Target, a DUF861 domain-containing protein from Pseudomonadota (possibly a single domain of it): MIAGAPEVQVRNFFTDPSQQFFAGRWSATRGKWRVRYTENELCVMTSGRVTIESVTGERSSFGPGEAFVVPAGFAGTWEVVEDCSKIYAVFEARP

Starting antibody Fv: VH: EVKLLESGGGLVKPGGSLKLSCTASGITLSENDISWVRQIPEKRLEWVASIFIDGDTEYPDSVAGRFTISRDNVRNILYLQMSSLRSEDTALYYCARTFNLDYWGQGTLVTVSS VL: DIVMTQAAFSNPVTLGTSASISCRSTKSVFFFHHNGHLYWYLQKPGQSPQLLIYQLRFRYSGVPNRFSSSGSGTDFTLRISRVEAEDVGVYYCAQDNNFIYTFGGGTKLEIK

Folding the sequences together gives this model.
């Protein structure tokens, strides 16, 4: 944990039979943490604001109604700037 | 092929110091988070240090202030400097990739005994 | 700190039948994304730990599909269908809270 004590709620509504595709809702309070992705994740923000920064320093900020993808192989940080919520869809590729 | 090889273990008296090395090939230490994990006799595993891509480090309270993780990015070598060693630090010390702890070395044994 | 608890021994199983190994955490491991931060490792005699399952449910590369993991909240189970002689060893669960790992004490798989 880089900053704060974020509290996270996850409500996963769908997992496909192969357990590779997931969809649901997620919410978090303010904080900042490291992330490392093996999955591709589509995020659609429904409230609040987040900043995503790669280990190479590329930064993006997203608020309500905005969508983005965090691709497999991503390394960086998530920061919840304003308590937020999102709809997500995830794909975990398997060998 | 990823290979991690630990060295530098040995017998040391309480209060002493020891520096462990982990040579890495097939993986670039400056592009990965890397950890030290120890296995205490009778099977316990305990994480003891990490160095992240950005250079930040983390330690549990059990070793904070006594252990220092570092790396040489040119030689691709990870280090663990241990000081003020105690009998409870006796363990097999592994280096491992922090993300999922999916690659492990073979370990180097540290014995702290009078 | 999150404490991970395992029994030291599994119930003995006959080769070719199923085994289950339980793990319990003192706090939820569902942190950040949709995935739990829960892992399973096998340590065969004389070897380093090897990753079996990451992020609660994903089998690591090369791990047979007879290994599966499930759980919710603070209770987790590794299931091994059709146990083989090569499955003998100690199974560790672990969790990470943003890359700060804690491990269970390990469960030795016993075969009748």

Binder residues are marked HC (heavy chain) or LC (light chain) and numbered sequentially along each chain. Unmarked residues belong to the target. All structures and binding outcomes here are computed, not measured.

The site spans several target strands and neighboring loops. At the start, the HC meets Arg34, Arg36, Thr38 and Val55. The LC also reaches those arginines, along with Met1, the aromatics Phe22, Trp33, Tyr37 and Tyr88, and the charged Glu41, Glu92 and Arg94. Each mutant is made from, and compared with, the best design so far, called the template.

## Mutant 1

If HC F52I/LC F99Y were the only difference from the template, would predicted binding stay the same?

Prediction: No, it would fall sharply. In CDR-H2, HC Ile52 lies against Arg34 as the phenylalanine did. In CDR-L3, LC Tyr99 keeps Arg34 but loses Arg36. LC His33 gains a hydrogen bond to Glu39, while the HC Asp33 salt bridge to Arg36 and the HC Ile53 contact with Val55 disappear. A looser hold on Arg36 may matter, but neither mutation can be singled out.

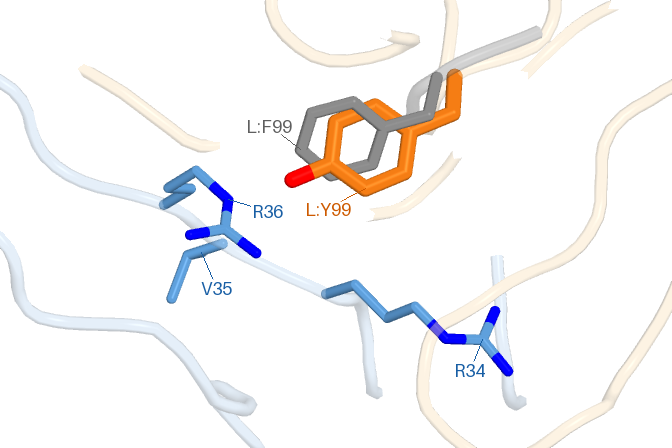
LC F99Y beside Arg34, Val35 and Arg36, with the old side chain gray, the new one orange and target residues blue. Dashes in these pictures mark polar contacts in a single prediction; the discussion ignores those that don't recur across predictions.

## Mutant 2

Is any binding benefit expected from LC H33S/N35L?

Prediction: Yes, a clear benefit. Both positions lie in CDR-L1. LC His33 rested on Tyr37 and hydrogen-bonded to Glu41, whereas the serine only grazes Val10 and Trp26. LC Leu35, like the asparagine, just brushes Glu39. These contacts do not explain the gain, though a smaller residue at LC 33 might let the loop settle differently. Both mutations enter the template.

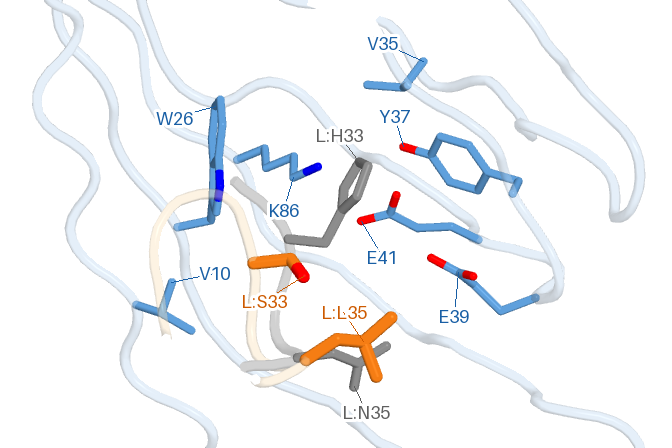
LC H33S/N35L with Val10, Trp26, Val35, Tyr37, Glu39, Glu41 and Lys86.

## Mutant 3

Does HC F52L reduce modelled binding to the target?

Prediction: Yes, greatly, and the template stays. HC Leu52 still contacts Arg34. Farther off, LC Phe58 gains Arg94, LC Phe32 loses a backbone hydrogen bond to Trp26, and LC His34 leaves Asn12. Isoleucine at HC 52 also accompanied a large loss, suggesting that hydrophobicity is not enough. A flat aromatic ring can stack against arginine's guanidinium group in a way branched side chains cannot.

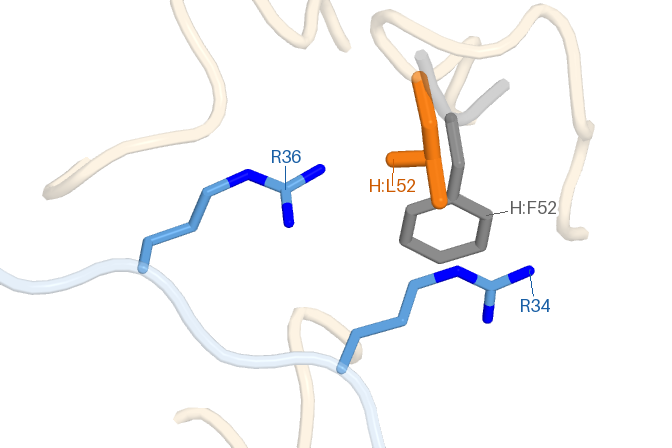
HC F52L with Arg34 and Arg36.

## Mutant 4

How does computed binding shift, if at all, with HC I53V/D56N?

Prediction: It hardly shifts, so the template is kept. In CDR-H2, the shorter HC Val53 still reaches Val55. Neutral HC Asn56 gives up the aspartate's salt bridge to Arg34, but HC Asp54 forms one, perhaps compensating. LC Arg57 also adds a hydrogen bond to Gln19.

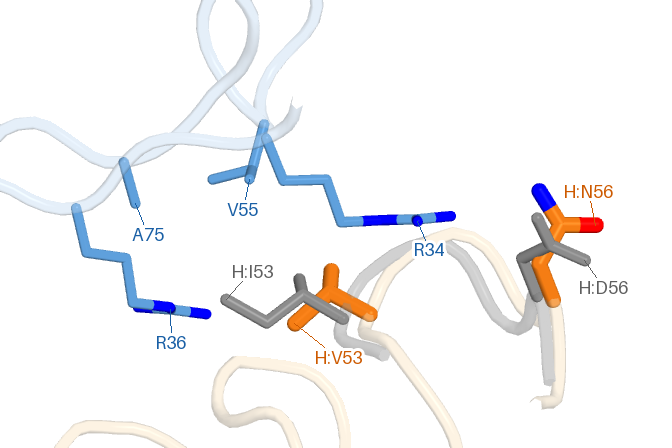
HC I53V/D56N with Arg34, Arg36, Val55 and Ala75.

## Mutant 5

Would HC F99I/LC F32G be expected to mature affinity?

Prediction: No, it erodes affinity. In CDR-H3, HC Ile99 retains Arg36 but loses Thr38. LC Phe32 lay against Met1 and Trp33 and made a backbone hydrogen bond to Trp26; glycine merely skims Val8 and Trp33. LC Phe31 picks up Pro6 and Val8, and LC Leu35 replaces LC His34 at Phe22. These contacts apparently cannot make up for removing the rings, and the pair is dropped.

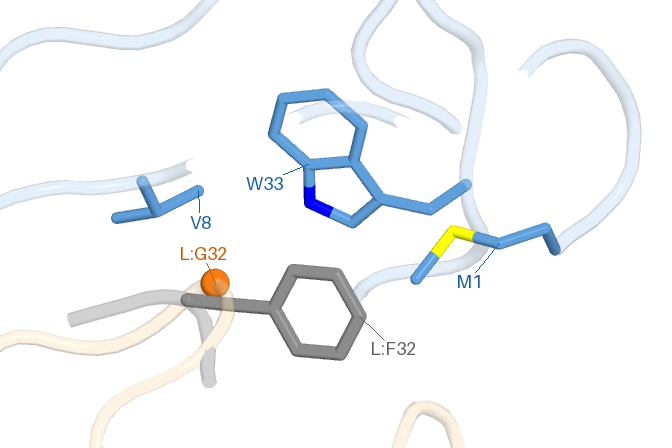
LC F32G with Met1, Val8 and Trp33.

## Mutant 6

With HC D33Q/I53Q as the only change, would predicted binding remain the same?

Prediction: No, it would decrease. In CDR-H1, HC Gln33 loses the aspartate's salt bridge to Arg36 and only grazes Arg34. HC Gln53 stays against Val55, offering a polar side chain to a nonpolar partner. Either could be costly, despite new links from HC Asp54 to Arg34 and from LC Tyr54 and LC Gln55 to Thr38. The template is unchanged.

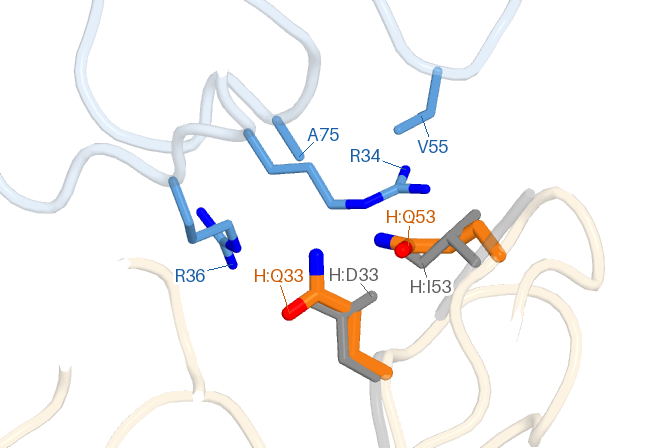
HC D33Q/I53Q with Arg34, Arg36, Val55 and Ala75.

## Mutant 7

Does LC F30D/R57I bring any predicted binding benefit?

Prediction: Yes, a clear one. In CDR-L1, LC Phe30 had no stable partner, while the aspartate sits against Val10. In CDR-L2, LC Ile57 settles onto Gln19 and Phe22, which the arginine only brushed. LC Phe31 and LC Phe32 also gather at Phe22, the latter reaching Val90 and leaving Met1 and Trp26. A hydrophobic cluster around Phe22 plausibly explains the gain, although the mutations' shares are unknown. Both are carried forward.

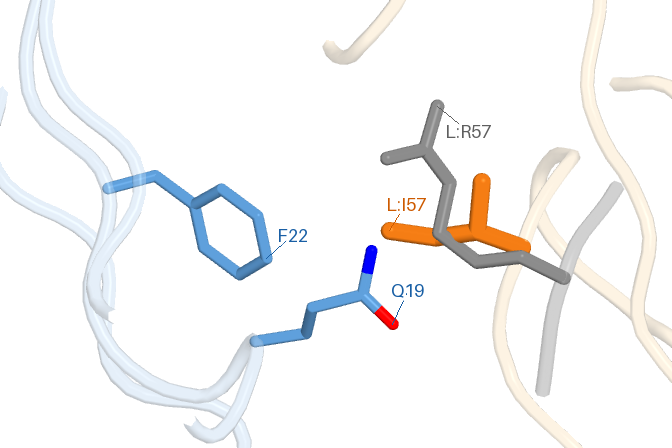
LC R57I with Gln19 and Phe22.

## Mutant 8

Is HC N32D predicted to reduce binding?

Prediction: Yes, it reduces it and is set aside. In CDR-H1, HC Asn32 had no lasting contact, and the aspartate forms a salt bridge with Arg36. Meanwhile CDR-L1 rearranges: LC Asp30 leaves Val10, LC Phe31 and LC Phe32 leave Phe22, and LC Phe32 turns to Met1, Pro6 and Val8. The contacts give no sure cause, but an added salt bridge evidently need not improve a design.

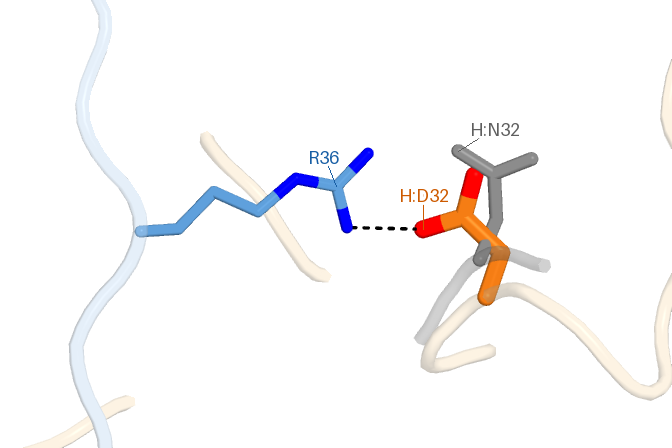
HC N32D with Arg36.

## Mutant 9

Which way, if any, does modelled binding move with LC F32V/Y54V?

Prediction: It shifts steeply downward, and the template stands. LC Phe32 covered Phe22 and Val90. LC Tyr54, a framework residue, lay against Thr38 and Glu92 and hydrogen-bonded to the latter. Valine has neither their reach nor tyrosine's hydroxyl, which may explain the loss. The mutant cannot be placed reliably on the target, so its contacts are unknown.

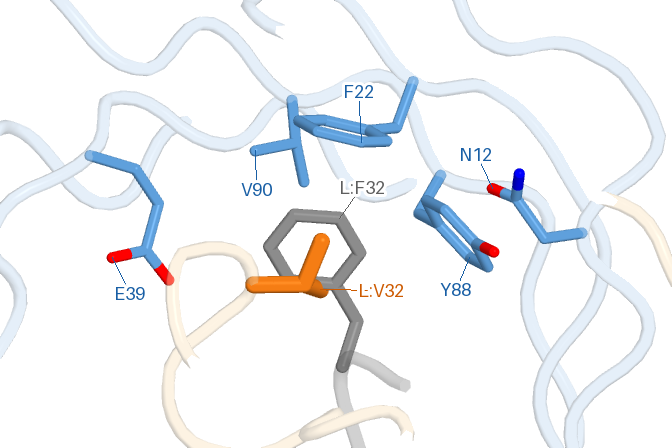
LC F32V with Asn12, Phe22, Glu39, Tyr88 and Val90.

## Mutant 10

Would HC E58S/LC Q55R count as affinity-maturing in the model?

Prediction: No, it erodes affinity severely and is discarded. In CDR-H2, HC Ser58 loses the glutamate's faint contact with Met1. In CDR-L2, LC Gln55 only skimmed Thr38 and Glu39, whereas the arginine makes a salt bridge with Glu39. However, the binder shifts on the target, and CDR-L1 rearranges as in mutant 8. Accommodating the long arginine may disturb the fit, though the serine could also contribute.

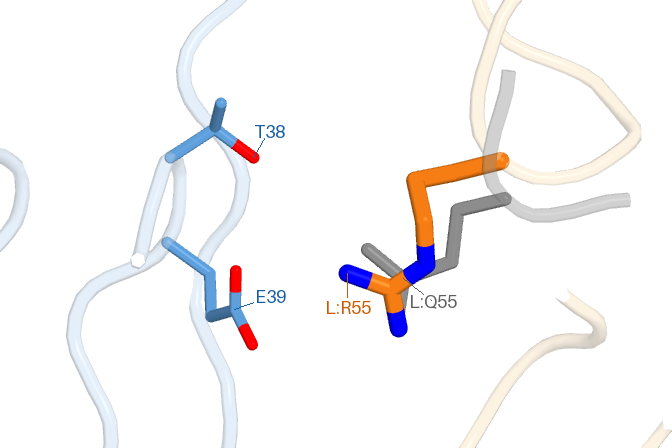
LC Q55R with Thr38 and Glu39.

## Mutant 11

If only HC I53L/LC S33D set a mutant apart from the template, would predicted binding hold steady?

Prediction: No, it would drop sharply. HC Leu53 preserves the contact with Val55. LC Ser33, which in this template touches Val8 and hydrogen-bonds through its backbone to Trp26, becomes an aspartate close to Glu39. The binder moves, and CDR-L1 again withdraws from Val10 and Phe22. Repulsion between the carboxylates is a likely cause, though it is not isolated. Neither mutation is kept.

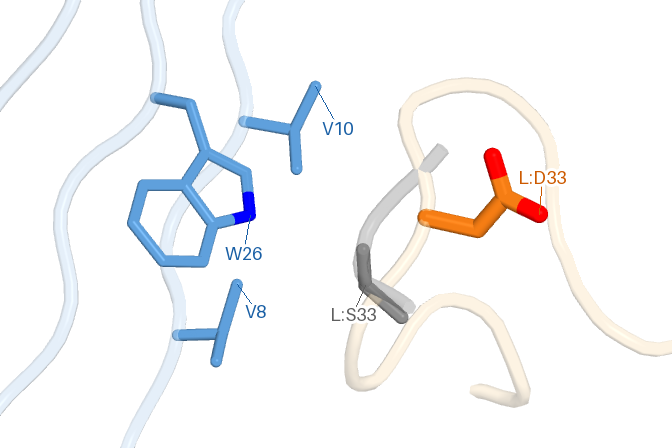
LC S33D with Val8, Val10 and Trp26.

## Mutant 12

Any computed binding benefit from LC H34F?

Prediction: No benefit, no harm, so the histidine stays. In CDR-L1, LC His34 rested on Tyr37 and hydrogen-bonded to it and Glu41. Phenylalanine instead contacts Phe22, Glu39, Tyr88 and Val90, apparently trading polar bonds for packing of similar worth. The loop rearranges as in mutant 8, so that movement is not always costly, perhaps here because the new ring covers Phe22.

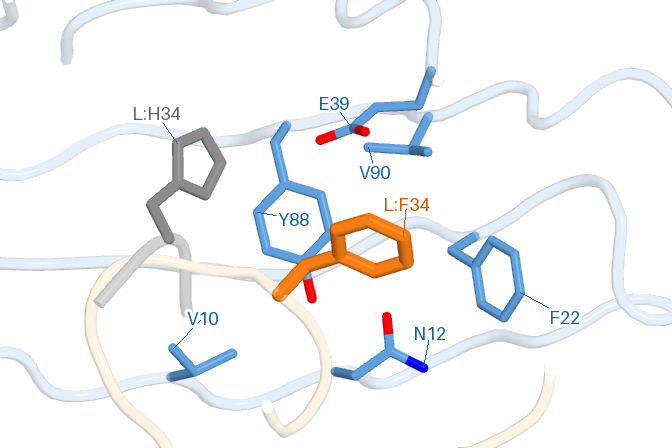
LC H34F, with the old binder laid onto the new pose, among Val10, Asn12, Phe22, Glu39, Tyr88 and Val90.

## Mutant 13

Does LC F31L weaken predicted binding?

Prediction: No, it strengthens it, and joins the template. In CDR-L1, leucine keeps the phenylalanine's contact with Phe22. Neighboring LC Phe32 gains Tyr88, while LC Ile57 loses Gln19. The smaller side chain may preserve hydrophobic packing while giving the adjacent ring room to seat itself.

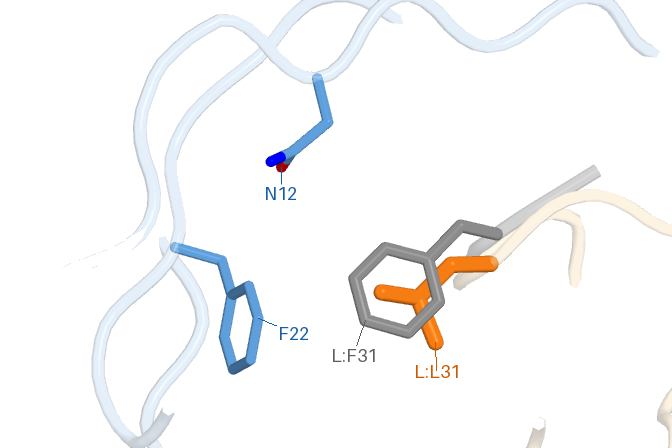
LC F31L with Asn12 and Phe22.

## Mutant 14

How is binding expected to respond to HC D56L/LC L31K?

Prediction: It shifts far downward, and the pair is dropped. HC Leu56 forfeits the salt bridge to Arg34. LC Lys31 only grazes Val10 and Phe22, where leucine sat against Phe22. LC His34 loses packing with Tyr37, and LC Leu35 with Pro6. Since mutant 4 tolerated losing the same salt bridge, suspicion falls on a charge beside the hydrophobic cluster, although leucine might also suit HC 56 less well than asparagine.

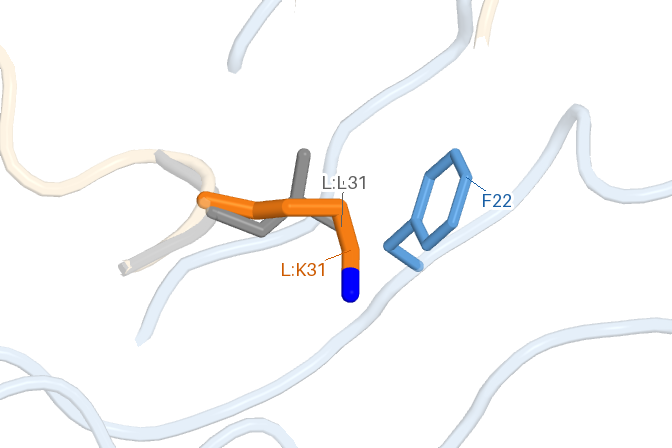
LC L31K with Phe22.

## Mutant 15

Would HC D33Y/LC F32N be considered affinity-maturing on the computed evidence?

Prediction: No, it erodes affinity heavily and is not kept. HC Tyr33 exchanges the Arg36 salt bridge for glancing contacts around Arg34 and Val55. LC Asn32 retains Tyr88 but loses Phe22 and Val90, and LC Phe99 leaves Arg36. New contacts with Gln19, Trp26 and Thr38 apparently cannot offset losses at both the charged and hydrophobic patches.

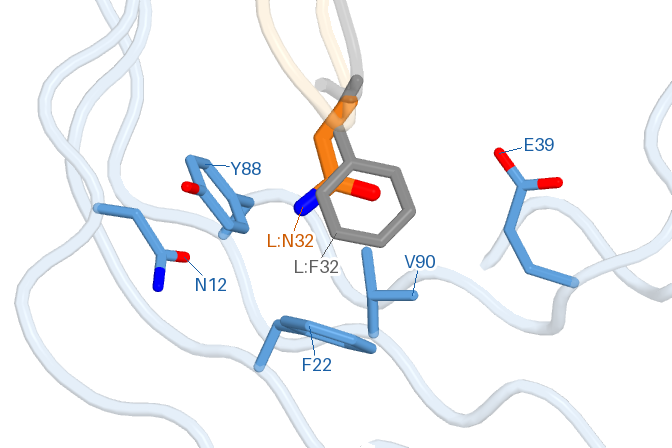
LC F32N with Asn12, Phe22, Glu39, Tyr88 and Val90.

## What the target wants

The best design is mutant 13, carrying LC F30D/F31L/H33S/N35L/R57I and an unchanged HC. Its interface is modelled with confidence, and it is predicted to bind far better than the start.

Final sequence: VH: EVKLLESGGGLVKPGGSLKLSCTASGITLSENDISWVRQIPEKRLEWVASIFIDGDTEYPDSVAGRFTISRDNVRNILYLQMSSLRSEDTALYYCARTFNLDYWGQGTLVTVSS VL: DIVMTQAAFSNPVTLGTSASISCRSTKSVDLFSHLGHLYWYLQKPGQSPQLLIYQLIFRYSGVPNRFSSSGSGTDFTLRISRVEAEDVGVYYCAQDNNFIYTFGGGTKLEIK

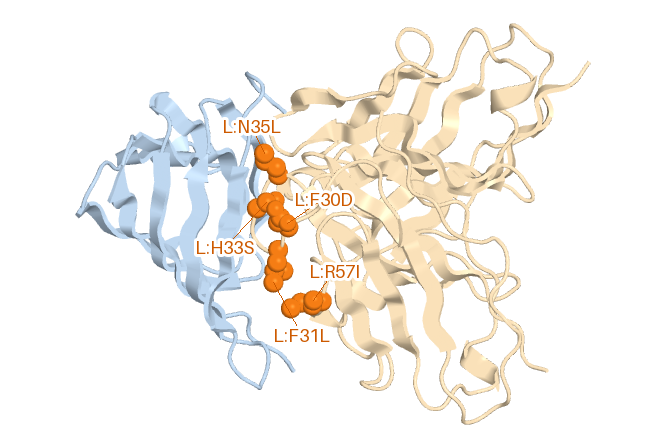
The final complex, with the target pale blue, the binder pale orange and side chains that differ from the start as orange spheres.

The predictions favor hydrophobic cover for Phe22, Tyr88 and Val90. LC Leu31, LC Ile57 and LC Phe58 meet Phe22, while LC Phe32 spans the patch. Nearby, they favor a small, uncharged LC Ser33 by Val8 and Trp26, with LC Leu35 against Pro6, Val8 and Trp33, and LC Asp30 at Val10. LC 34 accepts histidine or phenylalanine.

Around Arg34 and Arg36, they favor rings and carboxylates: HC Phe52, HC Phe99 and LC Phe99, with HC Asp33, HC Asp54 and, less strictly, HC Asp56. Isoleucine or valine at HC 53 suits Val55. LC Asn98 hydrogen-bonds to the backbone of Met1 and Arg34, and LC Tyr54 to Glu92.

The firmest warnings, from single mutations, are against leucine at HC 52 and aspartate at HC 32. Paired mutations argue less directly against removing the LC Phe32 ring or the HC Asp33 charge, and against lysine at LC 31, aspartate at LC 33 or arginine at LC 55. Overall, the predictions favor refining the LC's hydrophobic fit over adding salt bridges.